Nanobody mutations at the surface of a Vibrio cyclophilin-like domain

The nanobody covers a surface of a Vibrio cyclophilin-like domain-containing protein that is built mostly from strands, with a short helical stretch. Tyrosines, phenylalanines and a tryptophan give it an aromatic character, and a few acidic residues lie among them. All structures and effects described here come from computational prediction, and none is measured.

Target sequence: MKIQFVFDDSTVTATLNDSPSARDFVAILPLTLELEDYASTEKIAYLPSTLTKEGAPTGVSSTAGDISYYAPWGNLVVFYKNFGYAAGLINLGKIDGDLSRFTSSGSMKVTIEVVE

Starting nanobody: DVQLVESGGGLVQPGGSLRLSCAASGFTSRFSVFGWFRQAPGKEREFIGAISWGRGKTYYADSEQGRFTISRDNSKNTLYLQMNSLRPEDTAVYYCAKLKHSLSPDGNEDDYDYWGQGTLVTVSS

Residues are numbered sequentially along each chain, not by an antibody scheme. At the start, the binder's CDR1 loop lies against target Glu36, Tyr38 and Tyr46, CDR2 gathers around target Trp73, and CDR3 reaches across to target Tyr70 and Phe83. Each candidate is made from the running best, initially this design.

The first candidate combines F31L, S52D and R55G, and the predicted effect on binding is unfavorable. In the starting binder, Phe31 rests on a target patch including Tyr38, Ile44 and Tyr46, Ser52 touches target Trp73, and Arg55 hydrogen-bonds to the target backbone at Leu47 and Trp73. The variant cannot be placed reliably, and no single mutation can be blamed.

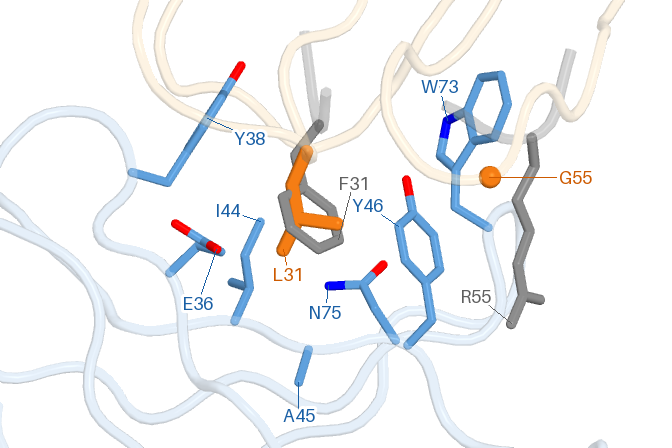
F31L and R55G near target Tyr38, Ile44, Tyr46 and Trp73, with old side chains in gray, new ones in orange and target residues in blue. Only one of the repeated predictions is pictured each time, with dashes for its possible hydrogen bonds; the text counts only contacts that most of the models share.

With F31L alone, predicted affinity goes down. The binder's phenylalanine spans target Glu36, Tyr38, Ile44, Ala45 and Tyr46. The smaller leucine may cover that patch less well in this version of the binder, though there is no dependable structure to confirm it.

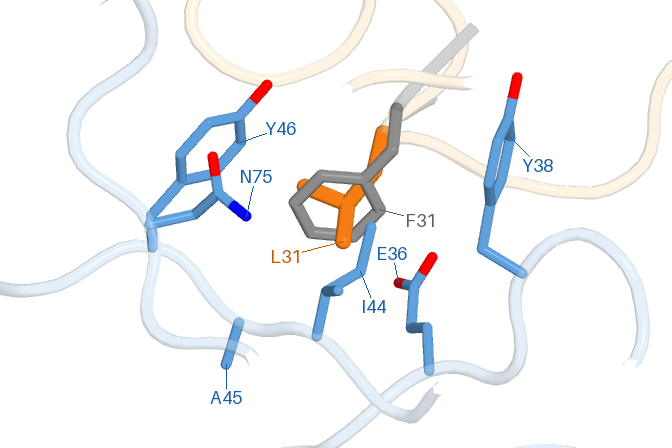
F31L beside target Glu36, Tyr38, Ile44 and Tyr46.

Against the running best, the combination of S29T, R55L and L103F is predicted to lose on binding. Binder Ser29 originally touches target Tyr38, and binder Leu103 sits among target Tyr70, Phe79 and Phe83. Phenylalanine might crowd those rings, and leucine cannot make the side-chain hydrogen bonds of binder Arg55, but the new contacts are unresolved.

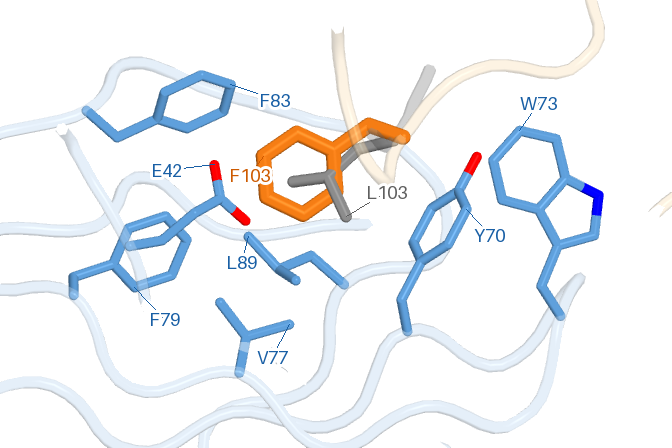
L103F among target Tyr70, Val77, Phe79 and Phe83.

S52D by itself has an unfavorable computed effect. It replaces a small neutral CDR2 residue beside target Trp73 with a charged one. Sheltering a carboxylate from water is costly without a well-placed partner, which may be the difficulty in this setting, although the variant's position is uncertain.

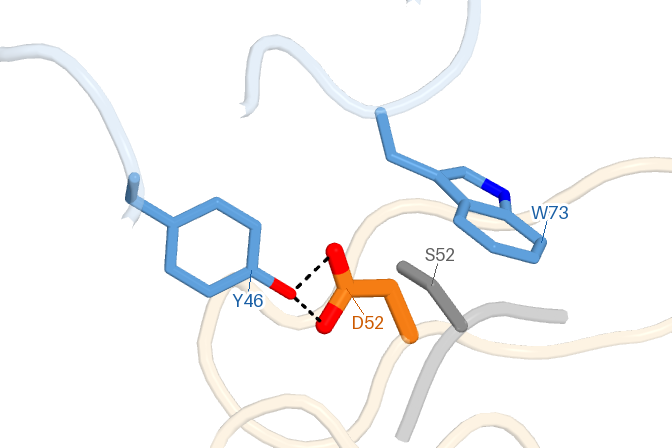
S52D next to target Tyr46 and Trp73.

Pairing F31L with S104R lowers predicted affinity. Binder Ser104 bonds to target Tyr70 through its own backbone, which arginine could also do. No trustworthy arrangement emerges, and since F31L already loses alone, this candidate says little about the arginine.

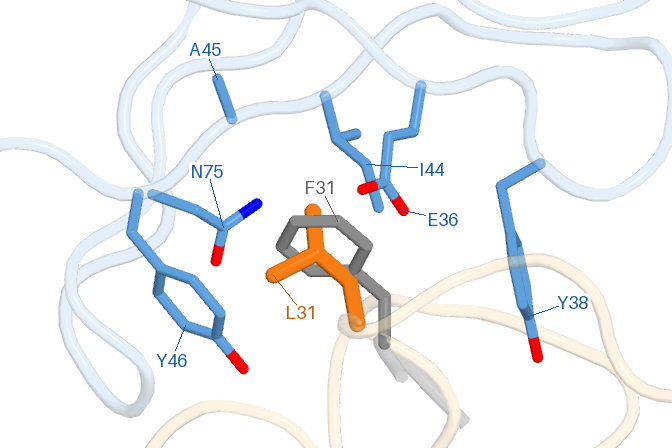
F31L with target Tyr38, Ile44, Ala45 and Tyr46.

L99F with P105V, both in CDR3, is predicted to lose to the running best on binding. Binder Leu99 only grazes target Tyr38, while binder Pro105 lies against target Tyr70 and Pro72. Added bulk or lost rigidity could unsettle the loop, but no reliable geometry distinguishes the two. The starting design remains the running best.

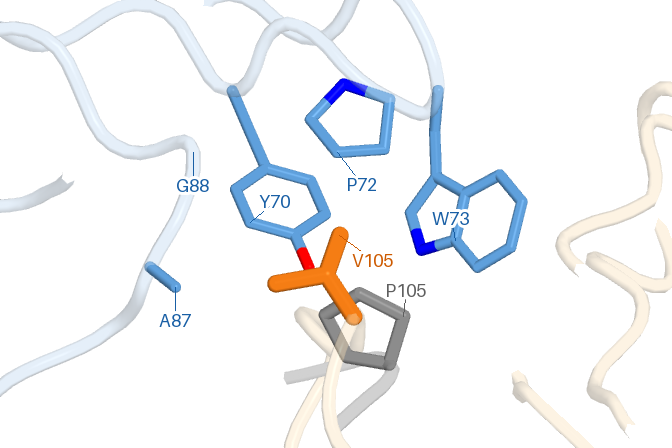
P105V near target Tyr70, Pro72 and Trp73.

The next candidate carries S52D, R55G and S102P, and its predicted effect is favorable. Binder Asp52 keeps the contact with target Trp73 and adds a hydrogen bond to target Tyr46, which also bonds to the backbone of binder Gly55 as the arginine's contacts disappear. Binder Pro102 retains the serine's packing against target Tyr38 and its backbone bond to Trp73. The serine's bond to target Glu42 is lost, but binder His101 takes up that partner.

Since S52D and R55G appear earlier in a losing combination, a reasonable inference is that proline steadies CDR3 in a shape that lets them contribute, although S102P is not isolated. All three mutations carry forward.

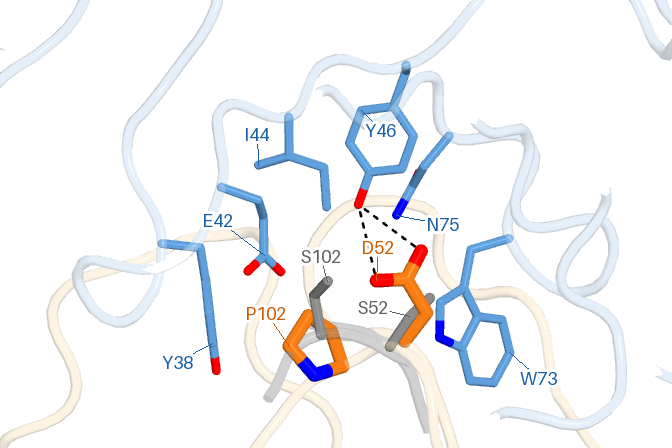
S102P and S52D with target Tyr38, Glu42, Tyr46 and Trp73.

Adding F31L and P105V sends predicted affinity up. Binder Leu31 keeps target Tyr38, Ile44 and Tyr46 while releasing Glu36 and Ala45. Binder Val105 stays against target Trp73 and gains a backbone hydrogen bond to Tyr70, plausibly because valine has the amide hydrogen that proline lacks. Binder Leu103 trades target Phe83 for Ile44, and binder Gly55 loses its bond to target Tyr46. Both mutations join the running best. Both also appear in earlier losers, so their value seems to depend on the surrounding loops.

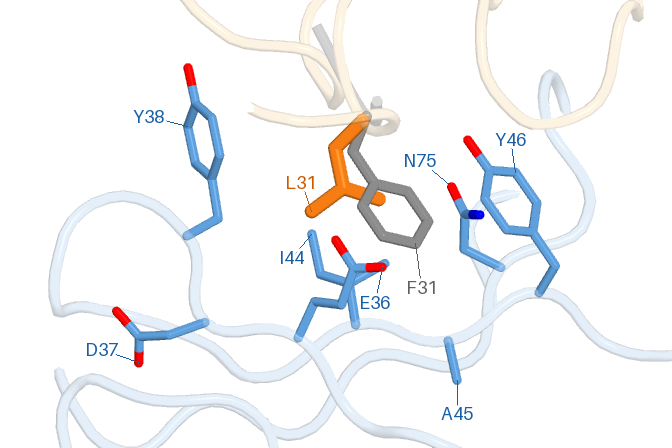
F31L against target Tyr38, Ile44 and Tyr46.

Against this running best, the set L31F, D52N and P102S is expected to lose by a wide margin. It undoes two accepted mutations near target Tyr38 and removes the charge facing target Tyr46. The complex is too uncertain to interpret, but the result fits the idea that these binder positions work together.

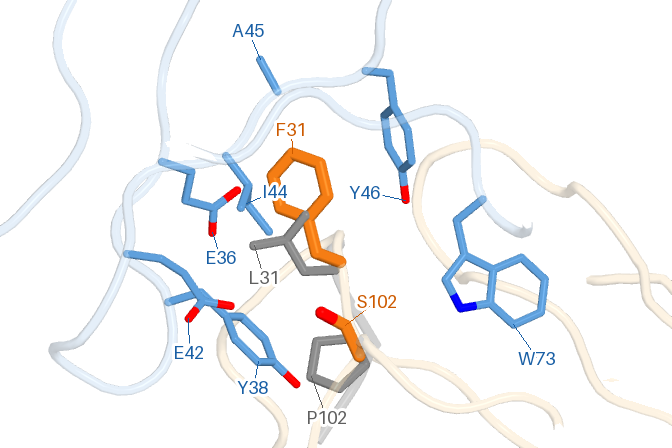
L31F and P102S near target Tyr38, Glu42, Tyr46 and Trp73.

S104R alone is computed to favor binding. Binder Ser104 by now only brushes target Tyr70 and Phe83. Arginine lies along Phe83, hydrogen-bonds to the target backbone at Phe83 and Tyr85, and restores the bond from its own backbone to Tyr70. Binder Leu103 also regains target Phe83. Arginine appears to suit this spot because its long stem can cover a ring while its tip donates hydrogen bonds to backbone carbonyls. The mutation is kept.

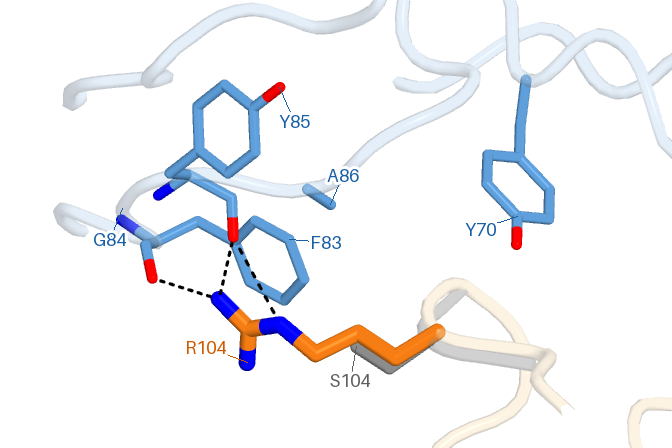
S104R beside target Tyr70, Phe83, Gly84 and Tyr85.

With V33Y and R104I, predicted affinity falls sharply. Isoleucine cannot reproduce the arginine's side-chain bonds to the target backbone, and tyrosine may be too large where binder Val33 meets target Trp73. Both explanations are tentative without a credible bound structure.

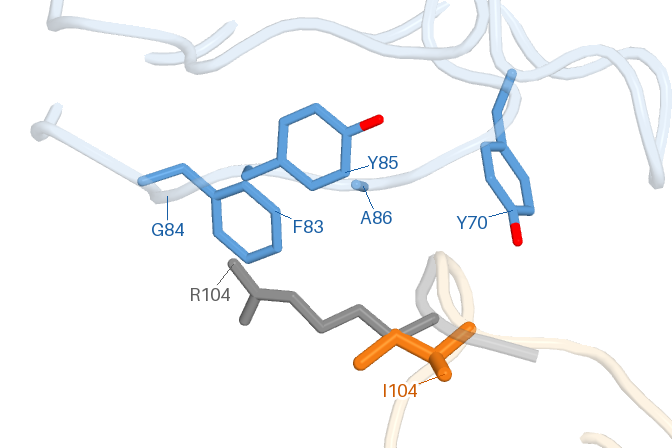
R104I near target Tyr70, Phe83 and Tyr85.

The candidate bearing D52E, K57T and R104E is predicted to fall far behind the running best on binding. It lengthens the acid that bonds to target Tyr46, shortens a side chain resting on target Trp73, and offers a carboxylate to backbone carbonyls that need a donor. Any of these could hurt, and the variant has no well-defined placement.

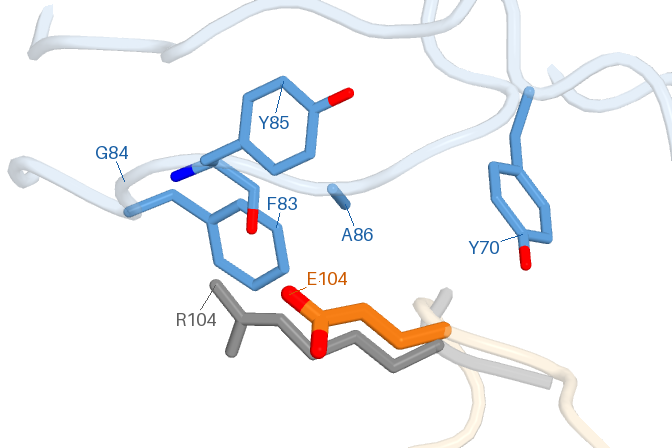
R104E, with the variant laid onto the earlier design's pose, beside target Tyr70, Phe83 and Tyr85.

For R30W with L31H in CDR1, the modelled effect is unfavorable. Binder Arg30 forms a salt bridge with target Glu36 and leans on Tyr46, whereas tryptophan hardly reaches either. Binder His31 hydrogen-bonds to target Tyr46 but gives up Tyr38. The new bond, even with another regained by binder Gly55, apparently does not repay the lost charge pairing and packing.

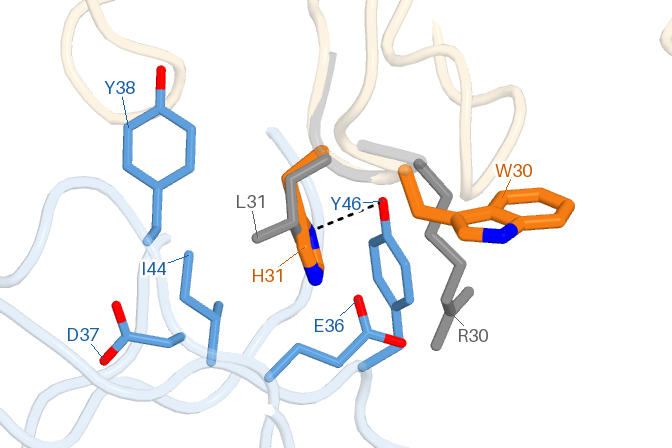
L31H and R30W with target Glu36, Tyr38, Ile44 and Tyr46.

L31I, Y59F and L103I together bring predicted affinity steeply down. Binder Ile31 exchanges target Tyr38 for Ala45, and binder Ile103 loses target Glu42 and Ile44 while staying among the aromatic rings. Binder Phe59 touches target Trp73 just as the tyrosine does. Branching closer to the backbone may fit the leucine sites poorly, but binder Ser29 and Gly55 gain hydrogen bonds, so the contacts do not fully explain a loss this large.

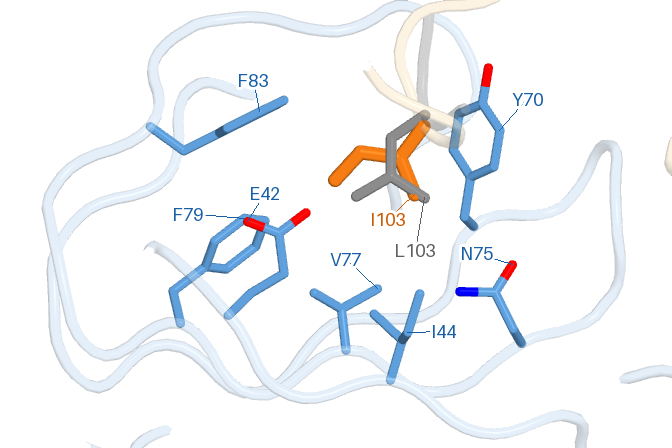
L103I among target Glu42, Ile44, Tyr70, Phe79 and Phe83.

Against the running best, the trio G55R, P102S and V105I is expected to lose heavily on binding. It returns a long side chain near target Tyr46, removes the proline against target Tyr38, and adds bulk by target Pro72 and Trp73. The new contacts cannot be established. P102S again accompanies a large loss, which supports a role for the proline without proving one.

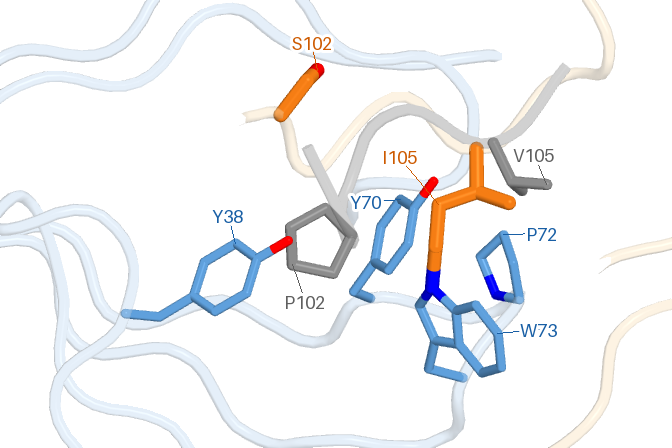
V105I and P102S near target Tyr38, Tyr70, Pro72 and Trp73.

R104F on its own has a strongly unfavorable predicted effect. Phenylalanine still lies against target Phe83 and also reaches Ala86, but the hydrogen bonds to target Tyr70, Phe83 and Tyr85 vanish. Across the interface, binder Arg30 loses its salt bridge to target Glu36. This single change is the clearest sign that nonpolar contact cannot substitute for the polar interactions of binder Arg104.

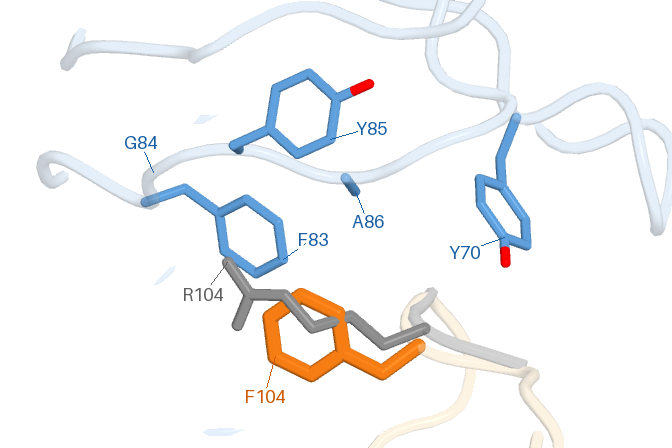
R104F beside target Tyr70, Phe83, Tyr85 and Ala86.

With D52F, L103W and R104W, expected affinity drops far below that of the running best. Large rings replace the aspartate bonded to target Tyr46, the leucine nestled by target Phe79, and the arginine bonded to the target backbone. Crowding and lost hydrogen bonds are plausible causes, though the prediction settles on no clear binding mode.

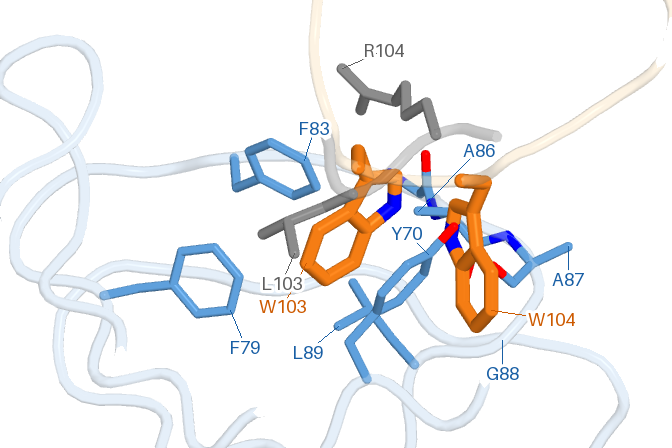
L103W and R104W, with the variant laid onto the earlier design's pose, among target Tyr70, Phe79, Phe83 and Tyr85.

Against the running best, the combination of R30Y, L31W and R104W is computed to lose by a large margin. Binder Tyr30 keeps target Tyr46 but cannot form the salt bridge. Binder Trp31 spreads over more target residues and hydrogen-bonds to Glu36, yet leaves Tyr38. Binder Trp104 retains only its contact with target Phe83, and binder Leu103 loses target Ile44. The extra aromatic surface seems a poor exchange for the interactions it displaces.

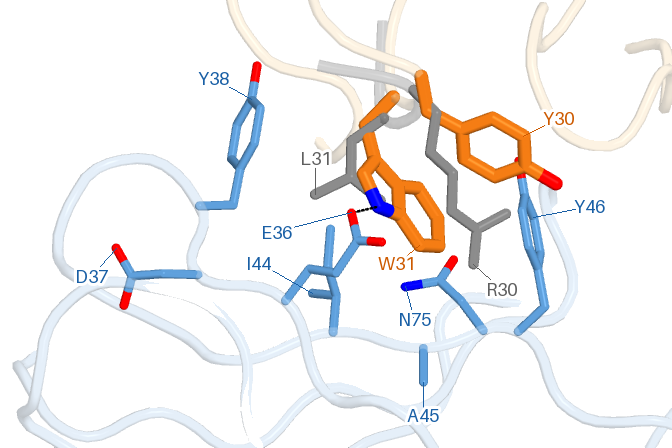
L31W and R30Y with target Glu36, Tyr38, Ile44, Tyr46 and Asn75.

The best design overall is the candidate made by adding S104R alone, which carries F31L, S52D, R55G, S102P, S104R and P105V relative to the start. It is predicted to bind far better than the starting nanobody, with moderate confidence in the modelled interface.

Final nanobody: DVQLVESGGGLVQPGGSLRLSCAASGFTSRLSVFGWFRQAPGKEREFIGAIDWGGGKTYYADSEQGRFTISRDNSKNTLYLQMNSLRPEDTAVYYCAKLKHPLRVDGNEDDYDYWGQGTLVTVSS

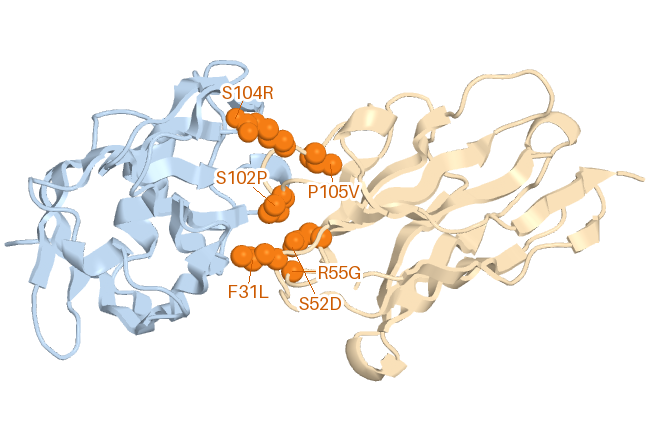
The whole final complex, with the target in pale blue, the binder in pale orange and side chains that differ from the start as orange spheres.

For this target, the predictions favor a CDR3 that combines compact packing with hydrogen bonds involving the backbone. Binder His101 bonds to target Glu42, binder Pro102 meets target Tyr38 and Trp73, and binder Leu103 fills the hydrophobic site formed by target Ile44, Tyr70, Val77, Phe79 and Phe83. The backbone of binder residues 103 to 105 bonds to target Tyr70, with valine at 105. The best-supported side-chain preference is arginine at binder position 104, a long donor that reaches the target backbone at Phe83 and Tyr85.

In the other loops, the predictions favor binder Arg30 opposite target Glu36, and binder Leu31 and Asp52 against target Tyr46 with Gly55 nearby, while binder Val33, Lys57 and Tyr59 surround target Trp73. The binder's Leu31, Asp52 and Gly55 succeed only in designs that also contain Pro102, so they are best treated as a set. The predictions argue against hydrophobic or acidic replacements for binder Arg104 and, on the weaker evidence of combined mutations, against returning Pro102 to serine, replacing Leu103 with isoleucine or a ring, or trading Arg30 for an aromatic residue. Although the target surface is rich in aromatic rings, no candidate that adds one to the binder improves predicted binding.